Side-chain replacements in an antibody Fv modelled against a Nocardia SUKH-4 family immunity protein

Target, a SUKH-4 family immunity protein from Nocardia (possibly a single domain): MNRVPGWVGKFDPDEIREVWDGKIEPVDGGLVGPGVSADTRRFLTEVGLPTVEVYGISFVRDERLSRRLRHDDREYLVVAEEYDPKFVFAIDVRSDSVFKVYRPSSKYTQFCNSDIAAFTFFFGLLNRDVLGSDGEIIGDAIPTVRTALRERDPAALDTDTQWDALLDDLDTQYRY

Starting Fv, with heavy (HC) and light (LC) chains each numbered sequentially: VH: EVKLHQSGAELVNPGASVKISCKAPGYVFTSYELEWVKQRPGHGLEWIGEIVIGPGDKNYNEKFKDKATFTADTSSNTAYMQLSSLTSDDSAVYYCAKFHVKYWGQGTTVTVSS VL: DIELTQSPSSMYASLGERVTITCKASQDVKKRINWFQQKPGKSPKTLIYHMHRLMDGVPSRFSGSGSGQDYSLIISSLEFEDMGIYYCLQFDDTGSTFGGGTKLELK

The predicted pose of the binder on its target:
């Protein structure tokens, strides 16, 4: 059966690689461990995760990909960490969606993107188009990123999502 | 440029309490740790503790857990530290900080009078 | 509780000299070390975060190294403006600890 991953058709692998200027590399499938969907596993092993930091976020590319974070009924694959290790970005293995998760407990969980392809692509756009080399925010790019989110991952712009809050904060900082 | 803005200097009586505020921009405040640091004149930096904005979890240095109380108002992007039962040892500059966004407040001088 | 022992507590150095300040943890802190500079009357300024990452505007003569329990801040060629007190800090899920500080003075 030639099942096409759910993220194919929304996100071209070559487009994602271009957004990251080649600074994205496949992960060794042996590192990922069981329990992730075929779509997620295929993305990680064929497209991969960024090799550079974006806005204080570093991507997990080692044996930690075999571990799972469990809160209540949810099981997560951690794929990125903010500088502060209490917060992580993780794939809910049942829904394939990416959340910002408070590692110590289920008190805080915030939706980011519908899947890992969307997460990786849009953080690539943030890195390429919004973040300047000296910490400058290139505010003229923010409306374009919002429009792309609305078109390609509209759930990411629902109220109180990570992208909703982040882009609003960056837009505010740019204006002042 | 992200700035942490603290309330002004306080001159207080022994045995009283004082409440210091720290206001941060919204993106610094959401889902982040905000920390408090003490520095007595001529001394080094002492970590008092932290509050995780959003979940509300708090971690106190054991030395300060009966001295300091943290609160926050996420809607105004303001964190607070209350110091109770003040003595001359509490006279210091108090900083709020956010380490992974790499910013410090300007400090709040607390002077406990005689 | 994690303790940080910072060495030396004070030192004198000449302009252009290579300076090394060390920070030893009581246990493995997994490179979760930040370095700060403080000048008289001013708030601390973060120089390096997560062991090796320089803050924007920090000169490239500053670098960090180390692993496990042993970490260092290095100034490759001391400048007049580098005078001040340097602190290390470790952080984890339960809290943070500052080192005792190192006062750096020019000869």
């Amino acid at each position: 059966m030639n099942r096409v991953p759910g993220w194919v058709g929304k996100f071209d692998p070559d487009e994602i690689r271009e957004v990251w200027d080649g600074k994205i590399e496949p992960v060794d499938g042996g590192l990922v461990g069981p329990g992730v969907s075929a779509d997620t596993r295929r993305f990680l092993t064929e497209v991969g995760l960024p090799t550079v930091e974006v806005y204080g976020i570093s991507f997990v590319r080692d044996e930690r990909l075999s571990r799972r974070l469990r809160h209540d009924d949810r099981e997560y694959l951690v794929v990125a960490e903010e500088y502060d290790p209490k917060f992580v970005f993780a794939i809910d293995v049942r829904s394939d969606s990416v959340f910002k998760v408070y590692r110590p407990s289920s008190k805080y969980t915030q939706f980011c993107n519908s899947d890992i392809a969307a997460f990786t692509f849009f953080f690539g756009l943030l890195n390429r188009d919004v973040l300047g080399s000296d910490g400058e925010i290139i505010g003229d790019a923010i409306p374009t990123v919002r429009t792309a989110l609305r078109e390609r991952d509209p759930a990411a712009l629902d109220t109180d999502t990570q992208w909703d809050a982040l882009l609003d904060d960056l837009d505010t900082q740019y204006r002042y | 440029e992200v700035k942490l803005h603290q309330s002004g200097a306080e001159l207080v009586n022994p045995g009283a309490s004082v409440k210091i505020s720290c206001k941060a921009p919204g993106y610094v405040f959401t889902s982040y740790e905000l920390e408090w640091v003490k520095q007595r004149p001529g001394h080094g930096l002492e970590w008092i503790g932290e509050i995780v904005i959003g979940p509300g979890d708090k971690n106190y240095n054991e030395k300060f857990k009966d001295k300091a109380t943290f609160t926050a108002d996420t809607s105004s992007n303001t964190a607070y530290m209350q110091l109770s039962s003040l003595t001359s040892d509490d006279s210091a500059v108090y900083y709020c900080a956010k380490f992974h966004v790499k910013y410090w407040g300007q400090g709040t001088t607390v002077t406990v009078s005689s | 509780d994690i303790e940080l022992t910072q060495s030396p507590s004070s030192m004198y150095a000449s302009l252009g000299e290579r300076v090394t300040i060390t920070c030893k943890a009581s246990q493995d802190v997994k490179k979760r070390i930040n370095w700060f500079q403080q000048k008289p009357g001013k708030s601390p300024k973060t120089l390096i975060y997560h062991m090796h990452r320089l803050m924007d505007g920090v000169p490239s003569r500053f670098s960090g190294s180390g692993s496990g329990q042993d970490y260092s801040l290095i100034i490759s060629s001391l400048e007049f403006e580098d005078m001040g007190i340097y602190y290390c800090l470790q952080f984890d899920d339960t809290g943070s600890t500052f080192g005792g500080g190192t006062k750096l003075e020019l000869k």

All structures and effects on binding described here are computer predictions, not measurements.

Round 1. HC S31→N, in CDR-H1, leaves predicted binding essentially unchanged. The serine rests against target F87 and Y108, whereas the asparagine only grazes these rings and target K100, Q110 and A165. The larger polar group has more neighbors but no firm partner, and the starting Fv remains the template.

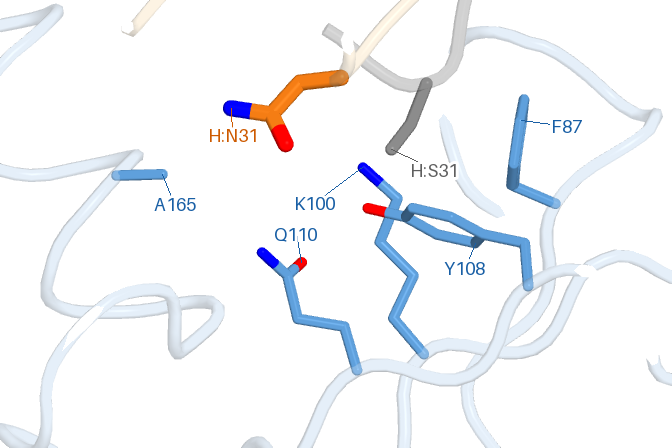
HC S31→N near target F87, K100, Y108, Q110 and A165, with the old side chain gray, the new one orange and target residues blue. Here and below, any dashes link polar atoms that lie close in one sampled model; only those that persist from model to model count as bonds in the text.

Round 2. HC F29→R + E33→L + H100→M, two replacements in CDR-H1 and one in CDR-H3, improve predicted binding. HC F29 has no stable contact, but the arginine forms salt bridges with target D160, D164 and D168, lies along the helix at A165 and hydrogen-bonds to D164 and D169 through backbone groups. HC L33 gives up the glutamate's salt bridge to target K86 while removing a negative charge beside target D84. HC M100 keeps the histidine's packing on target Y83 but not on D84. The pose shifts, bringing HC T30 against target A165, L166 and D169 and breaking a hydrogen bond between LC D93 and target K86. Better charge matching plausibly helps, although this round cannot apportion the gain. All three replacements enter the template.

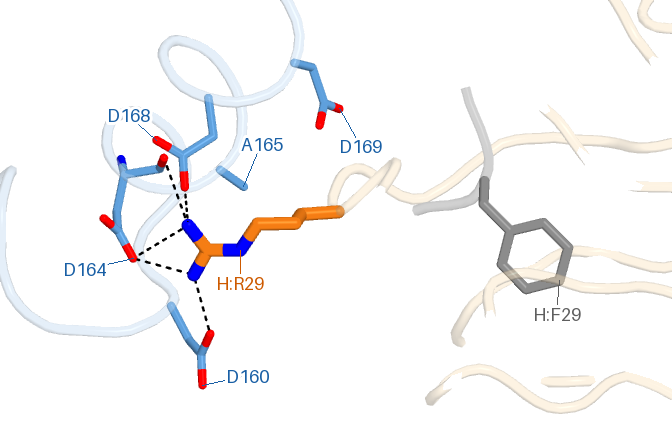
HC F29→R with target D160, D164, A165, D168 and D169, the old binder superposed on the new pose.

Round 3. HC R29→Y is predicted to be damaging. The variant cannot be placed on the target with confidence, so its contacts are unknown. A neutral tyrosine cannot reproduce the salt bridges to target D160, D164 and D168, which probably accounts for the loss. The arginine is retained.

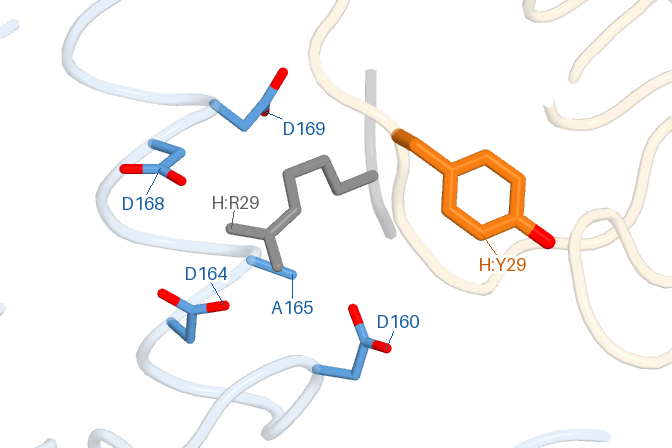
HC R29→Y with target D160, D164, A165, D168 and D169.

Round 4. HC V28→H, in CDR-H1, is predicted to be tolerated. Valine and histidine alike only brush target D169, and HC L33 picks up packing on target D84. Position 28 appears too peripheral in this pose for the imidazole to matter, and the template keeps valine.

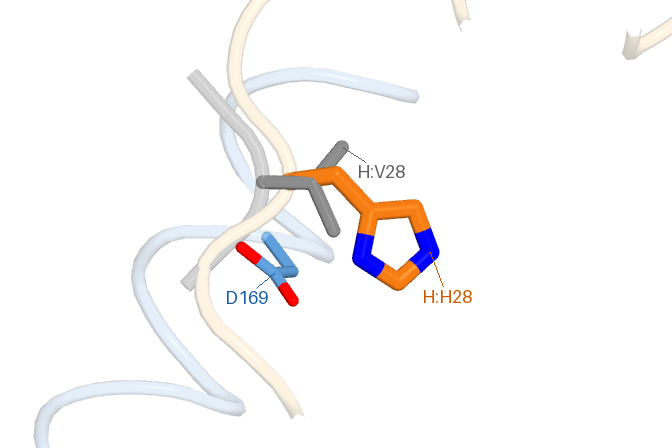
HC V28→H beside target D169.

Round 5. With HC R29→L, predicted binding is reduced. The leucine finds no lasting partner in place of the arginine's aspartate network. The pose also moves, and HC T30 loses its packing on target L166 and its hydrogen bonds to D169. Together with round 3, this suggests that the site needs a charged, hydrogen-bonding group that neither aliphatic nor aromatic bulk can replace. HC R29 stays.

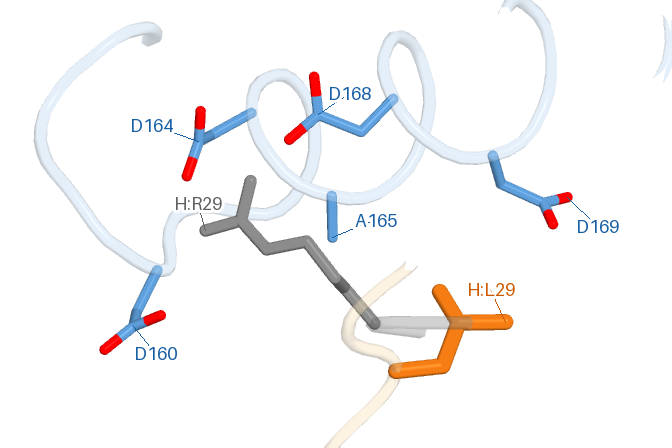
HC R29→L with target D160, D164, A165, D168 and D169.

Round 6. LC D93→Y, in CDR-L3, comes out level with the template in the prediction. The aspartate makes only glancing contact with target K86, while the tyrosine packs against it, and HC L33 again reaches target D84. A ring can lie along a lysine's aliphatic stem, but the added contact brings no evident benefit and is not adopted.

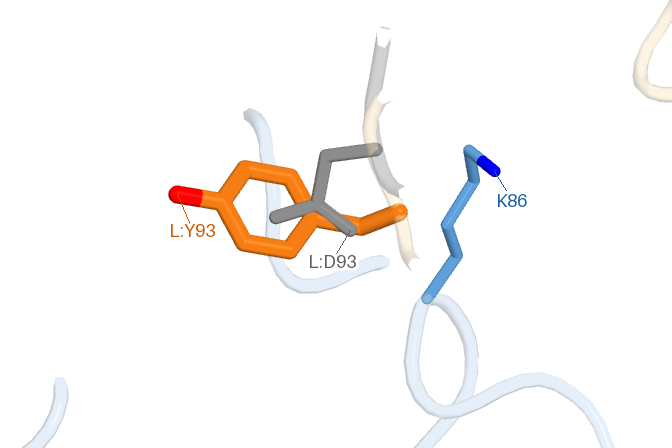
LC D93→Y beside target K86.

Round 7. LC R32→F, in CDR-L1, is computed to be neutral. Both side chains pack on target P85, and HC L33 and LC F91 gain contact with target D84. In this pose, the arginine seems mainly to supply surface against the proline, which a phenyl ring can also do. The template is unaltered.

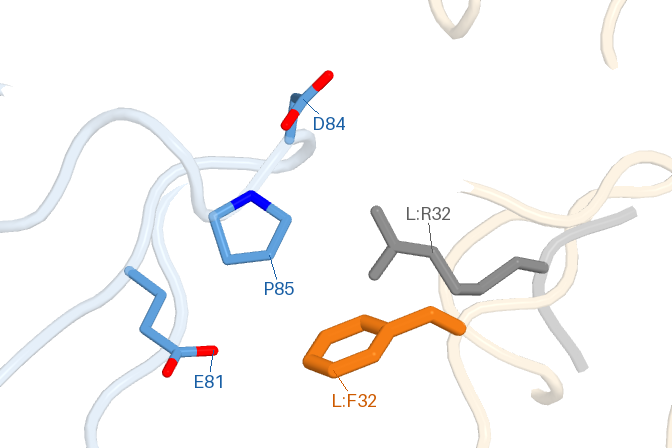
LC R32→F with target E81, D84 and P85.

Round 8. Predicted binding is about the same after LC R53→N, in CDR-L2. The arginine's salt bridge to target E53 gives way to faint contacts with target E53 and Y83, while HC L33 settles against target D84. The ion pair apparently contributes little, perhaps because water competes for it at the margin of the interface. The replacement is not carried forward.

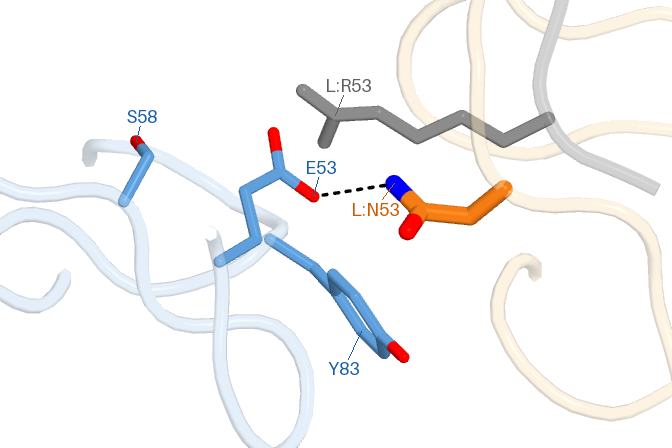
LC R53→N with target E53, S58 and Y83.

Round 9. HC R29→F + LC R32→Y + LC R53→K comes out behind in the prediction. LC Y32 keeps the packing on target P85 and adds hydrogen bonds to R64 and E81. LC K53 preserves the salt bridge to target E53 and hydrogen-bonds to S58, and LC H50 gains a bond to the backbone of target Y83. HC F29, however, makes no persistent contact, and HC T30 lets go of target A165, L166 and D169. Rounds 3 and 5 make the loss of HC R29 the likeliest cause, although the three replacements are not separated here. None is kept.

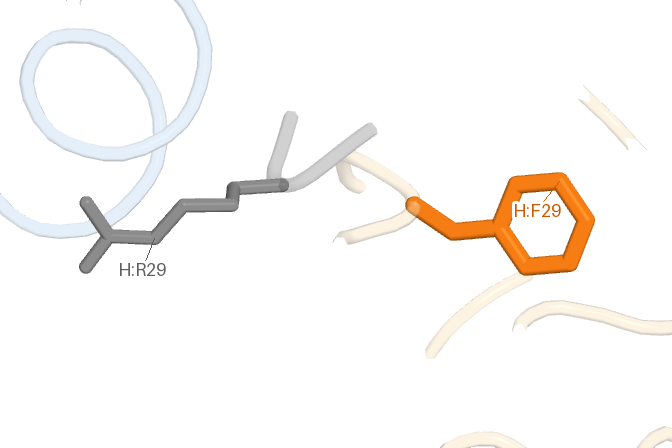
HC R29→F, the old binder superposed on the new pose, with no target residue near enough to be drawn.

Round 10. HC V52→K, in CDR-H2, is computed to be unfavorable. The valine packs against target F87 and Y102, whereas the lysine variant yields no reliable model of the complex. A long, charged side chain probably fits poorly against these rings, particularly with target K86 nearby. Valine remains in the template.

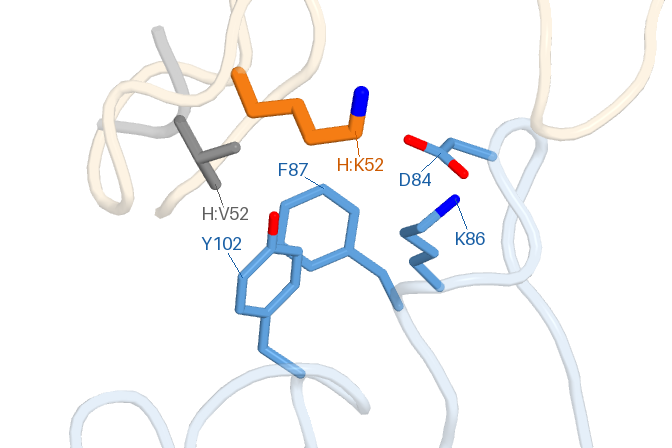
HC V52→K with target D84, K86, F87 and Y102.

Round 11. HC Y32→P, in CDR-H1, is predicted to be advantageous. The tyrosine scarcely reaches target F87, but the proline packs on both F87 and Y108 in a shifted pose. HC V52 also meets target Y108, HC T30 gains a backbone hydrogen bond with target K100, and LC R32 forms a salt bridge with target E81. In exchange, HC S31 leaves target Y108 and HC R29 loses its packing on D168. Proline sits well against aromatic faces and restricts the backbone, so both fit and loop shape may contribute. This variant becomes the template.

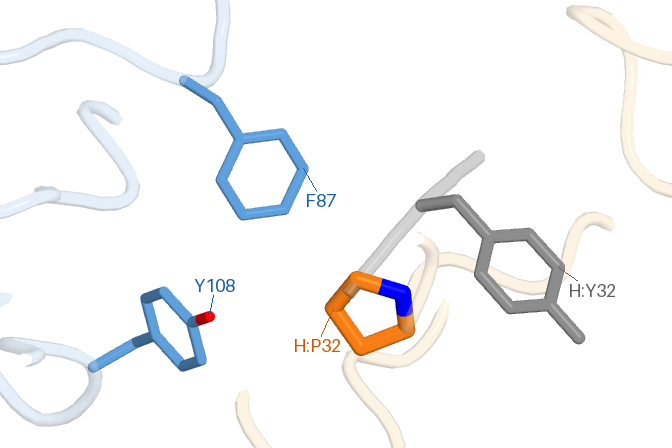
HC Y32→P with target F87 and Y108.

Round 12. HC Y27→N, in CDR-H1, has little effect on predicted binding. Either residue makes only marginal contact with target D169, so removing the ring seems to cost the interface almost nothing. The template retains tyrosine.

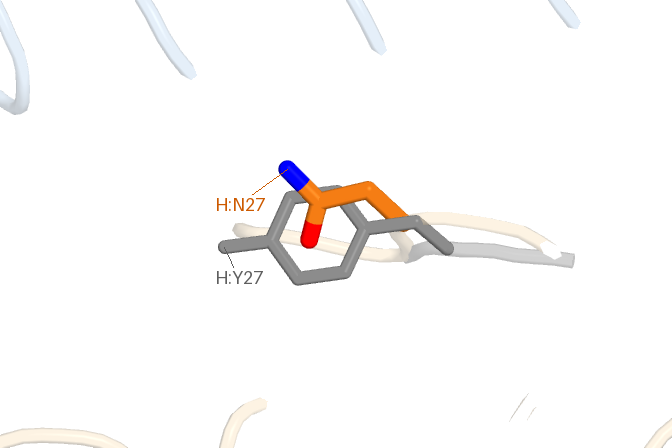
HC Y27→N, with no target residue near enough to be drawn.

Round 13. Predicted binding is greatly improved by HC G54→K, in CDR-H2. The glycine has no regular contact, whereas the lysine reaches target D160 and forms a salt bridge. Elsewhere, HC N59 gains packing on target P104, LC Y49 loses target Y83, and LC K30 approaches the like charge of target R64. The gain probably reflects a second cation at the acidic cluster already engaged by HC R29, added where no side chain has to be sacrificed. HC K54 joins the template.

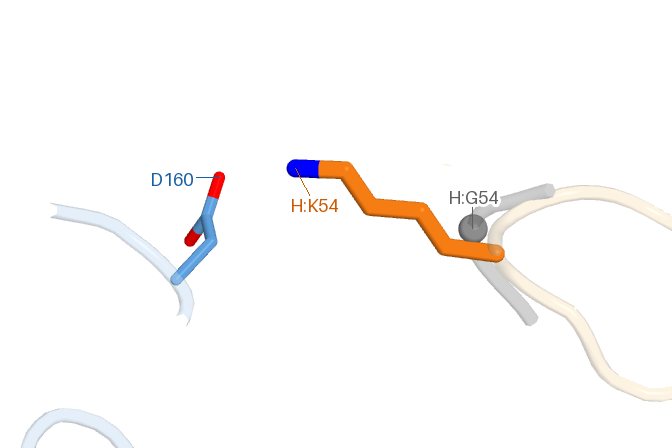
HC G54→K with target D160.

Round 14. HC E50→R + D57→Y + Y103→F, two replacements in CDR-H2 and one in CDR-H3, is predicted to be severely damaging. HC E50 pairs with target K86 and hydrogen-bonds to Y102, while the arginine pairs with target D84 instead. HC D57 hydrogen-bonds to target S105 and the backbone of K107 and Y108, a network that the tyrosine trades for packing and a hydrogen bond on K86. HC F103 lacks the tyrosine's contact with target Y176. The pose shifts, taking HC P32 off target F87 and Y108 and HC L33 off F87, with some new packing by HC V52, P55 and M100. Removing two carboxylates from a lysine-bearing surface is a plausible cause, but no replacement is tested alone. All three are discarded.

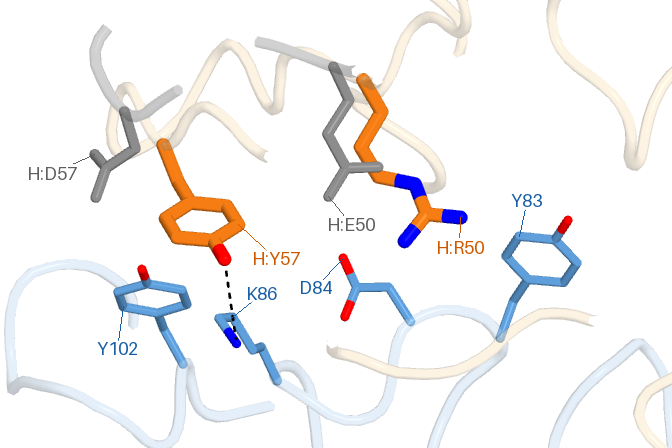
HC D57→Y and HC E50→R with target Y83, D84, K86 and Y102, the old binder superposed on the new pose.

Round 15. HC G26→F + HC V28→I + LC R32→F, in CDR-H1 and CDR-L1, reduces predicted binding. HC G26 skims target Y174, and the phenylalanine finds no steady partner. HC V28 by now packs on target Y174 and Y176, whereas the isoleucine only brushes D169. LC F32 keeps target P85 but forfeits the salt bridge to E81. Around target Y83, LC Y49 and R53 gain contacts, while HC M100 loses its packing and LC H50 a hydrogen bond. LC R32→F is tolerated in round 7, but that template lacks the E81 bridge, so any of the three replacements could contribute here. The template stands.

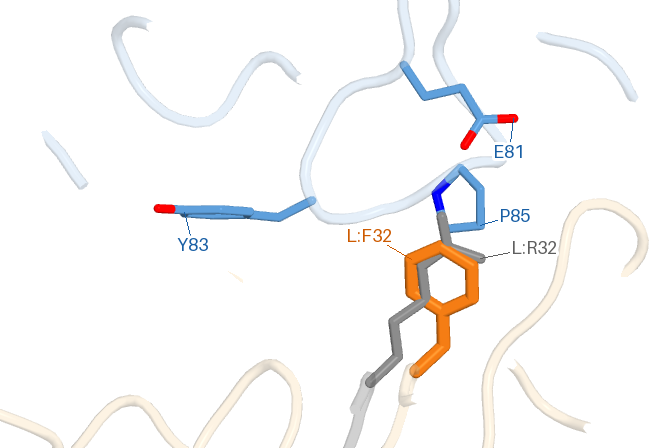
LC R32→F with target E81, Y83 and P85.

Round 16. LC R53→K is computed to be neutral. Neither side chain holds a contact with the target in the current pose, consistent with the tolerance of this position in round 8. The replacement is not adopted.

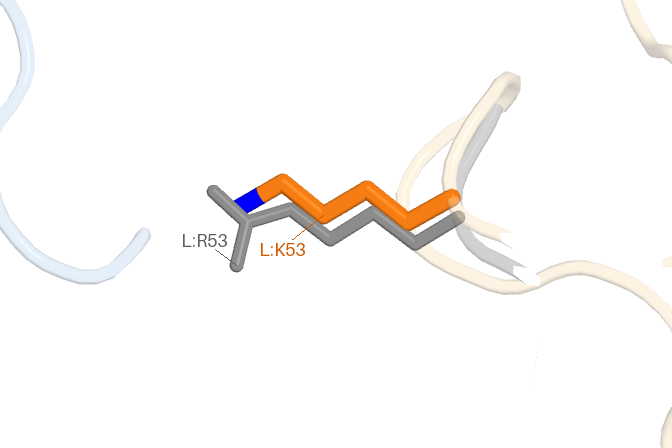
LC R53→K, the old binder superposed on the new pose, with no target residue near enough to be drawn.

The best design overall is the template from round 13, which carries HC F29→R + Y32→P + E33→L + G54→K + H100→M and the original LC. Its interface is modelled with confidence, and its predicted binding is far better than that of the starting Fv.

Final sequence: VH: EVKLHQSGAELVNPGASVKISCKAPGYVRTSPLLEWVKQRPGHGLEWIGEIVIKPGDKNYNEKFKDKATFTADTSSNTAYMQLSSLTSDDSAVYYCAKFMVKYWGQGTTVTVSS VL: DIELTQSPSSMYASLGERVTITCKASQDVKKRINWFQQKPGKSPKTLIYHMHRLMDGVPSRFSGSGSGQDYSLIISSLEFEDMGIYYCLQFDDTGSTFGGGTKLELK

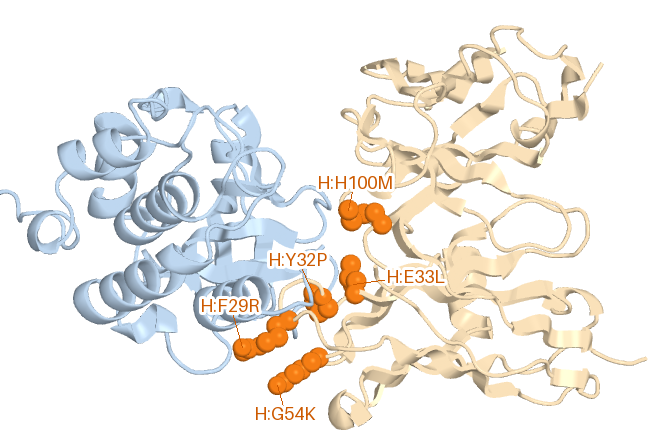
The final complex, with the target pale blue, the binder pale orange and side chains that differ from the start shown as orange spheres.

For this target, the predictions favor long, positively charged side chains facing the acidic cluster of D160, D164 and D168. HC R29 engages all three and HC K54 reinforces D160, while the small polar HC T30 holds the adjoining helix at A165, L166 and D169. At the target's aromatic patch of F87, Y102 and Y108, they favor compact nonpolar residues, supplied by HC P32, L33, V52 and P55.

With less direct evidence, they also favor acidic residues at HC 50 and 57, facing target K86 and the S105–Y108 loop. The remaining modelled contacts include HC M100, LC H50 and LC F91 on target Y83, LC R32 on target E81 and P85, and HC V28 and Y103 on the target's C-terminal tyrosines. HC 27 and 31 and LC 53 and 93 accept the replacements tried, without predicted gain. The predictions argue against aromatic or aliphatic residues at HC 29, lysine at HC 52, and combinations that strip the CDR-H2 carboxylates.